# Substitutions in a minibinder against a Tsukamurella minor capsid protein

Target, the Tsukamurella minor capsid protein (possibly one domain of it): MSVANPAAAPEALAAFLDEHGLVTYLPDGVYPDDVPHPAVYFGDFPAAPQAGPDLAVTVNRYNTNTDQDDWNPFVWIQLNWRSPGPPRSVEQLADDAFQVLQQTSGIWPGGVAVQNVTRAVTAPAVRDSNGLWTRADSYQLILNPHPGGNTP

Starting binder: MAAKLSKEEKKEVRKELQKRLKELNKEFMKYLNKKYRFEKVKDSNGIIEERPKPNPKATPEDKLAVRRLDEIMYIINRALLELR

All structures and binding effects described here are predicted by computation, and none has been measured.

## Step 1: N25D+R51D+P52L+L69M

When N25D+R51D+P52L+L69M is modeled, the complex is strongly destabilized relative to the starting binder, which remains the reference (the best design so far).

The variant has no reliable pose. In the reference, binder N25 in helix 1 hydrogen-bonds to target N116 and the Q103 backbone. Binder R51 and P52 in strand 2 rest on target W76, with P52 also reaching F74, while binder L69 only grazes target Q115. Aspartate's side chain cannot donate hydrogen bonds as asparagine's does, which may contribute.

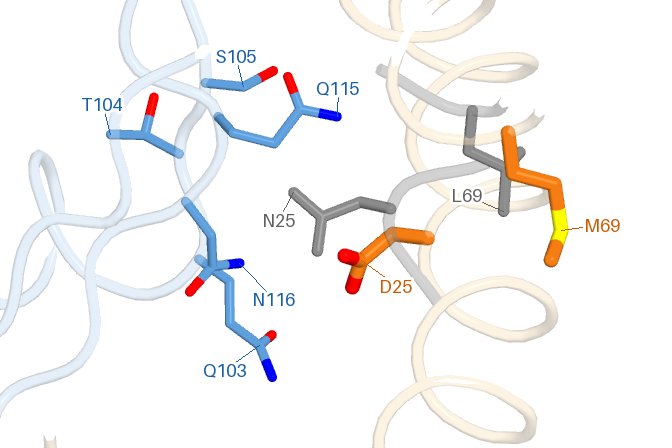
N25D and L69M overlaid on the reference pose near target Q103, Q115 and N116, with old side chains gray, new ones orange and target residues blue. In every panel, a dashed line is a polar contact in that particular model; the text counts only contacts that most of the models share.

## Step 2: I47L+D70S

Introducing I47L+D70S decreases predicted affinity, so the reference stays.

Binder D70 in helix 2 sits near the target's own D70, a like-charge pairing that serine removes. Serine keeps the hydrogen bonds to target N72 and Q115 but loses the backbone hydrogen bond and packing with N144. In strand 2, leucine 47 contacts target Y62 instead of V121. Binder Y74 and R78 also slip off target I107, and these losses may outweigh any relief from repulsion.

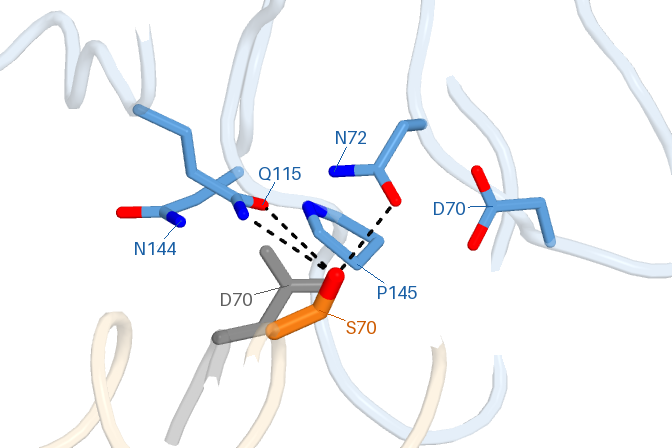
Binder D70S beside target D70, N72, Q115, N144 and P145.

## Step 3: Y36F+E49I+V66M+R78L

Versus the reference, Y36F+E49I+V66M+R78L is predicted to bind worse and is dropped.

Binder positions 36 and 78 still contact target F74 and I107 respectively, and position 66 stays marginal. The clearest change is in strand 2, where binder E49 hydrogen-bonds to target N63 and W76. Isoleucine lies against target Y62 and W76 but has no polar group to replace those bonds, a plausible cost.

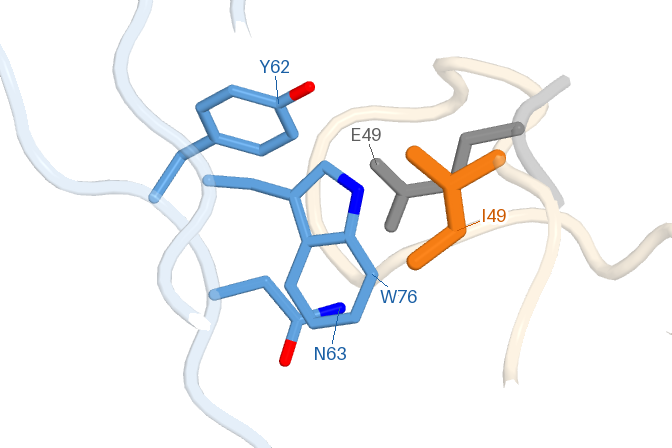
E49I with target Y62, N63 and W76.

## Step 4: V66L+D70A+M73V+Y74P

V66L+D70A+M73V+Y74P on the target: probable impairment, and the reference holds.

All of these lie in helix 2. Alanine 70 keeps the backbone bond to target N144 but gives up the bonds to N72 and Q115. Binder Y74 spans target I107, A113, N144 and H146, whereas proline reaches only N144 and may strain the helix. Valine 73 still meets target Q115, and leucine 66 has no lasting contact.

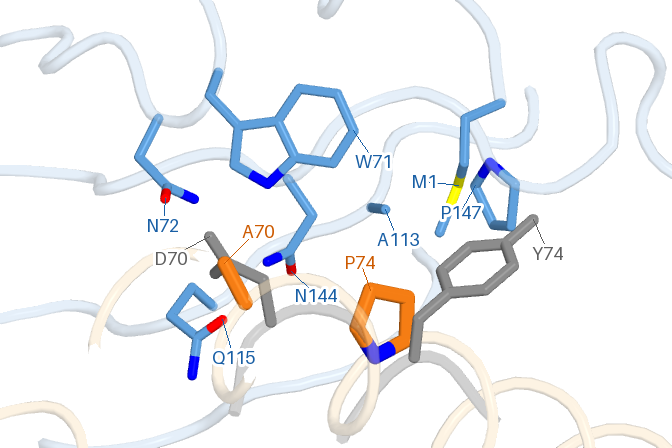
Y74P and D70A near target N72, A113, Q115 and N144.

## Step 5: K35A+I47M+E49H+N77S

When K35A+I47M+E49H+N77S is modeled, the complex is greatly destabilized, and the set is discarded.

No dependable pose emerges, so only the old contacts offer clues. Alanine removes the salt bridge from binder K35 to target D70, and serine shortens the helix 2 side chain lying on target G106 and I107. The strand 2 residues facing target V121, N63 and W76 change too, so the blame cannot be placed.

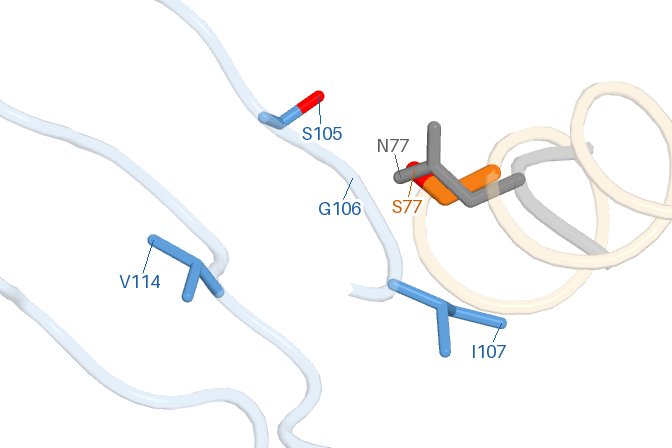
N77S superimposed on the reference pose beside target S105, G106, I107 and V114.

## Step 6: Y36E+R67K+D70E+M73F

Introducing Y36E+R67K+D70E+M73F sharply lowers predicted affinity, leaving the reference in place.

The model cannot place this variant with confidence. Y36E puts a charge where a strand 1 aromatic ring meets target F74. D70E lengthens a closely hydrogen-bonded side chain, and M73F brings a rigid ring to target Q115. Any of these could interfere, while binder R67 has little contact to lose.

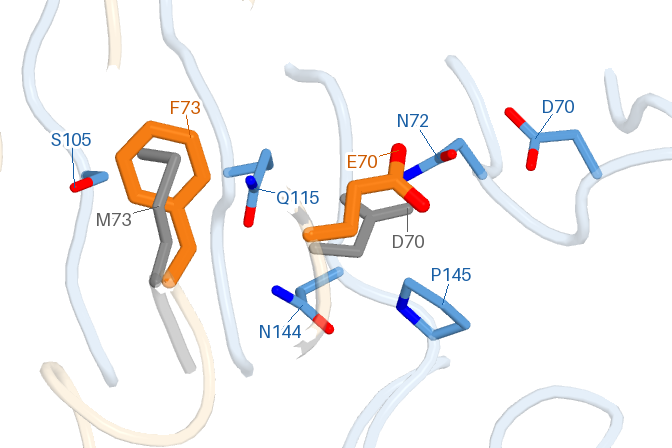
D70E and M73F laid over the reference pose near target D70, N72, Q115 and N144.

## Step 7: L21Y+Y36W+P52I+R84Y

Against the reference, L21Y+Y36W+P52I+R84Y is expected to bind far worse and is not kept.

The pose is again uncertain. Binder L21 just brushes target S105, and R84 makes no consistent contact. Binder Y36 and P52 both sit on target F74, so enlarging them together may crowd that ring, though no contacts are available to confirm it.

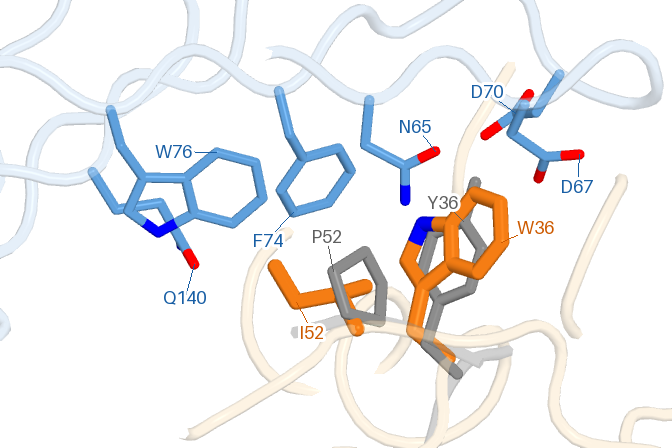
P52I and Y36W overlaid on the reference pose around target F74 and W76.

## Step 8: F28S+R51Y

F28S+R51Y on the target: probable severe impairment, so the pair is dropped.

Binder F28 in helix 1 covers target Q115 and I142. Serine hydrogen-bonds to Q115 but leaves that packing behind, and nearby binder L32 loses target F74. Tyrosine 51 keeps target W76 and adds N65. The lost nonpolar cover is the likelier cause, although neither substitution is tested alone.

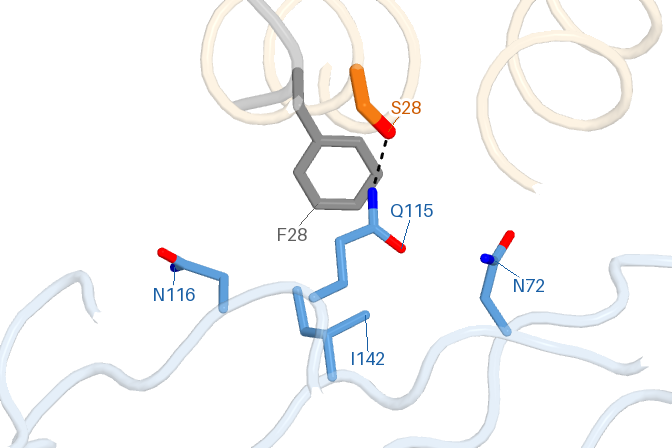
F28S with target N72, Q115, N116 and I142.

## Step 9: E49W+P52L+M73E+R84N

When E49W+P52L+M73E+R84N is modeled, the complex is heavily destabilized, and the reference is unchanged.

There is no trustworthy pose to inspect. Tryptophan 49 replaces the carboxylate bonded to target N63 and W76 with a bulky ring, leucine 52 alters the fit against target F74 and W76, and glutamate 73 adds charge at target Q115. Binder R84 lies outside the regular interface.

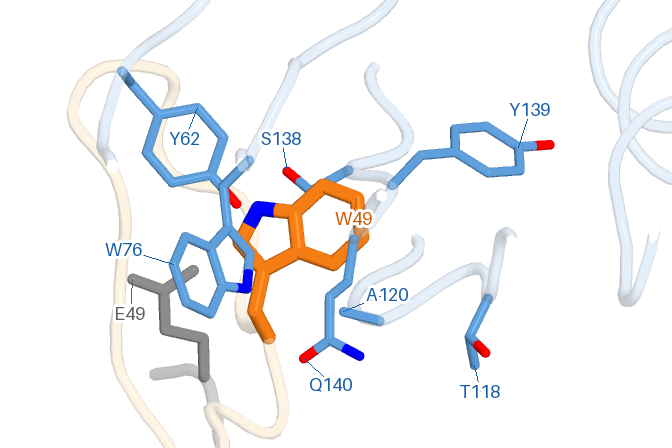
E49W placed on the reference pose near target Y62, W76, A120 and Q140.

## Step 10: D43P+P52A

Introducing D43P+P52A reduces predicted affinity, and the pair is set aside.

Alanine 52 holds target F74 but no longer reaches W76 as the proline ring does. Binder position 43 loses only a faint contact with target Y62, but a proline there could disturb strand 1. Either effect might explain the drop.

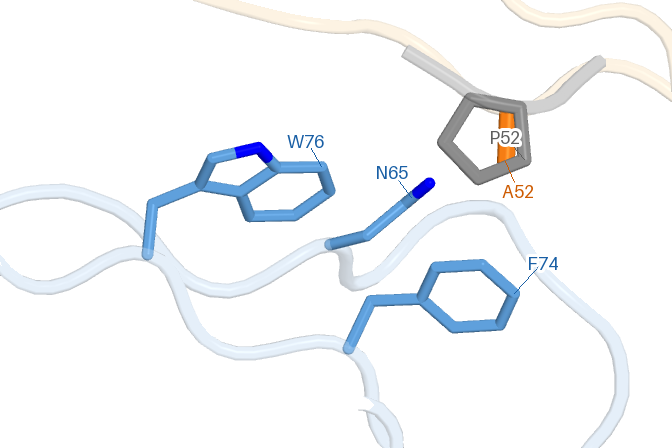
P52A beside target N65, F74 and W76.

## Step 11: R51A+P52E

Compared with the reference, R51A+P52E is predicted to bind about equally well and does not replace it.

Both binder positions give up target W76. In exchange, glutamate 52 hydrogen-bonds to target N65 and lies against N65, Q68 and F74, while binder Y36 gains a bond to target D69. The new polar contacts seem to offset the lost packing.

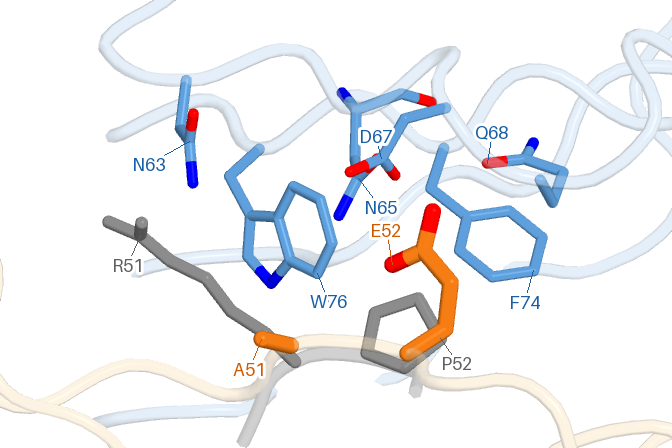
P52E and R51A near target N65, Q68, F74 and W76.

## Step 12: N25K+Y74G

N25K+Y74G on the target: probable improvement, and this becomes the reference.

Lysine 25 preserves the hydrogen bonds to target N116 and the Q103 backbone, and its long, flexible donor may reach them more comfortably. Glycine 74 surrenders the tyrosine's broad packing and only skims target N144 and P147. Elsewhere, binder K35 and Y36 bond to the backbone of target D70 and N72 respectively, and binder P54 meets target W71. The binder may settle better without the ring, but the contacts don't show which substitution helps.

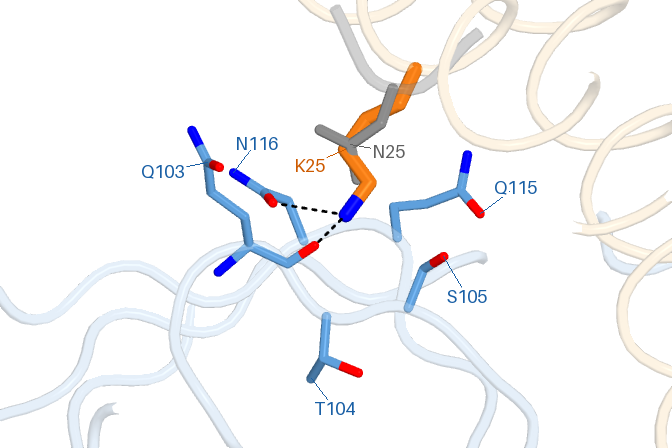
N25K with target Q103, S105 and N116.

## Step 13: D43N+I47Q+E50P+N77M

When D43N+I47Q+E50P+N77M is modeled, the complex is stabilized, and all four substitutions join the reference.

Binder N77 contacts target G106 and I107, and methionine extends this to S105 and V114. A long, flexible, nonpolar side chain plausibly suits that partly hydrophobic patch. Asparagine 43 picks up target Y62, glutamine 47 keeps V121, and proline 50 stays peripheral. Binder K25 also gains a bond to target S105, so M77 cannot take sole credit.

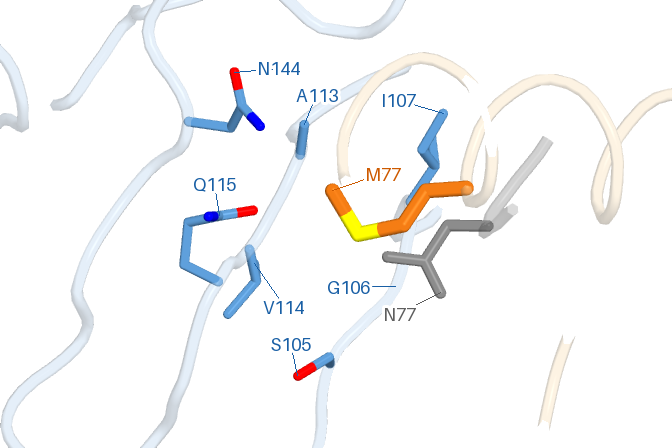
N77M against target S105, G106, I107 and V114.

## Step 14: D70N+M73R

Introducing D70N+M73R weakens predicted binding, so the step 13 reference stands.

Binder D70 now hydrogen-bonds to target W71 as well as N72, Q115 and N144. Asparagine loses the W71 bond and the packing on P145. Arginine 73 trades methionine's packing on target Q115 for hydrogen bonds, while binder F28 loses target I142 and K25 loses S105. The added polar contacts apparently fail to compensate.

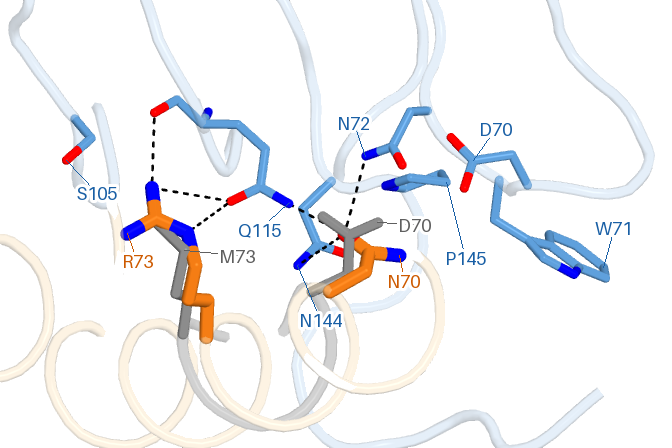
Binder D70N and M73R near target W71, N72, Q115 and P145.

## Step 15: S44P+M77E

Versus the reference, S44P+M77E is expected to bind worse and is not retained.

Glutamate 77 reaches only target G106 and I107, giving up S105 and V114, and puts a charge beside nonpolar surface. Proline 44, in a binder loop, gains contact with target Y62. That makes position 77 the likelier problem, though the loop could be strained.

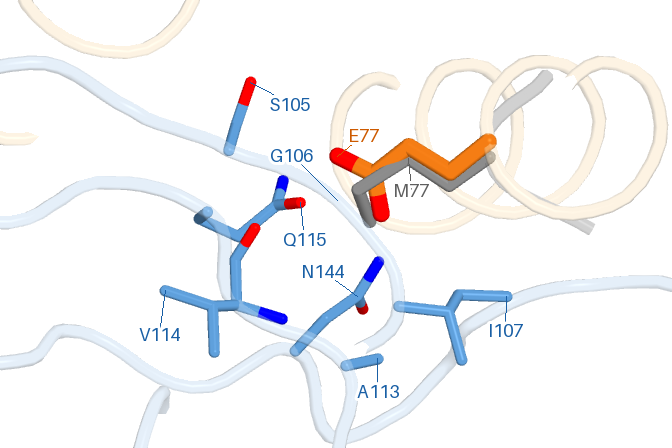
M77E beside target S105, G106, I107 and V114.

## Step 16: Y36V+F38I+M77G+L81F

Y36V+F38I+M77G+L81F on the target: probable major impairment, so the reference stays.

Swapping the strand 1 aromatics for branched aliphatic side chains leaves binder positions 36 and 38 hardly in contact with target F74. In helix 2, glycine 77 and phenylalanine 81 only graze target I107, so added bulk at 81 does not replace methionine. Loosening both patches together likely explains the large drop.

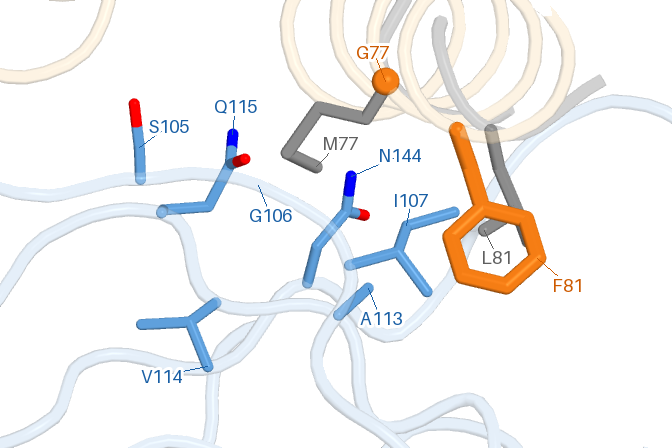
M77G and L81F near target G106, I107 and V114.

## Step 17: M29H+P52Q+P54Y+M77T

When M29H+P52Q+P54Y+M77T is modeled, the complex is strongly destabilized, and the variant is discarded.

The binder shifts on the target. Histidine 29 leaves target N116 and I142 for Q103, and glutamine 52 leaves F74 and W76 for N116, T118, Q140 and I142. Tyrosine 54 meets target D69, threonine 77 has no stable contact, and binder K25 loses its bonds to target S105 and N116. The new contacts probably reflect displacement from the better-fitting arrangement.

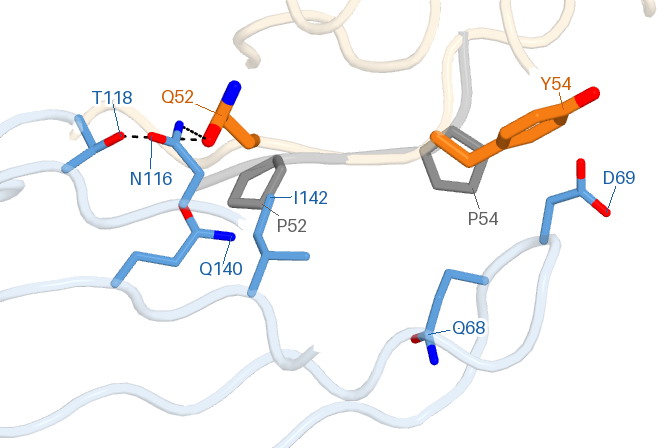
P52Q and P54Y, with the old binder laid onto the new pose, near target D69, N116, T118, Q140 and I142.

## The resulting design

The best design comes from step 13 and carries N25K+D43N+I47Q+E50P+N77M+Y74G. It is predicted to bind far better than the starting binder, with a confidently modeled interface.

Final sequence: MAAKLSKEEKKEVRKELQKRLKELKKEFMKYLNKKYRFEKVKNSNGQIEPRPKPNPKATPEDKLAVRRLDEIMGIIMRALLELR

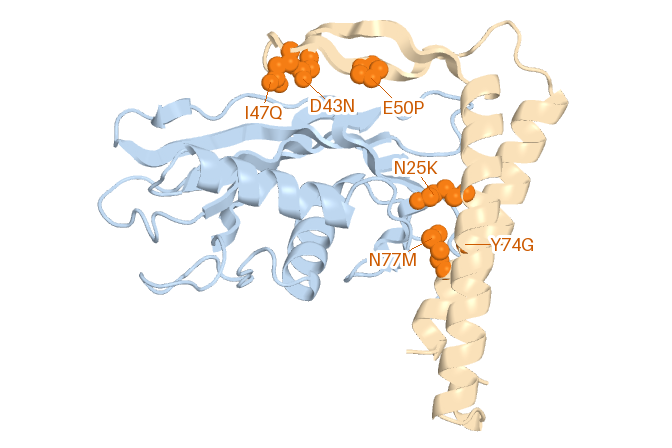
The final complex, with the target pale blue, the binder pale orange and side chains that differ from the start as orange spheres.

## What the predictions favor on this target

Every step combines substitutions, so these preferences are inferences. In binder helix 1, the predictions favor a donor such as lysine at 25 for target Q103, S105 and N116, with large nonpolar F28 and M29 covering target I142.

Target F74 is surrounded by binder L32, Y36, F38 and P52, which argues for keeping the aromatics. Proline at 52 also reaches target W76, and only glutamate, paired with R51A, matches it. Binder E49 supplies a polar contact, finally with target Y62, and every set replacing it fares worse. Binder N43 and Q47 add packing on target Y62 and V121.

In helix 2, the predictions favor keeping binder D70 for its hydrogen bonds to target W71, N72 and Q115, despite the nearby like charge. They also favor M73 on target Q115, and flexible, nonpolar M77 and L81 on the patch around target I107. Position 74 does not need a large side chain, at least alongside K25.

Avoid small or charged residues at 77, shrinking the aromatics at 28, 36 and 38, and trading established nonpolar packing for a hydrogen bond without checking what else moves.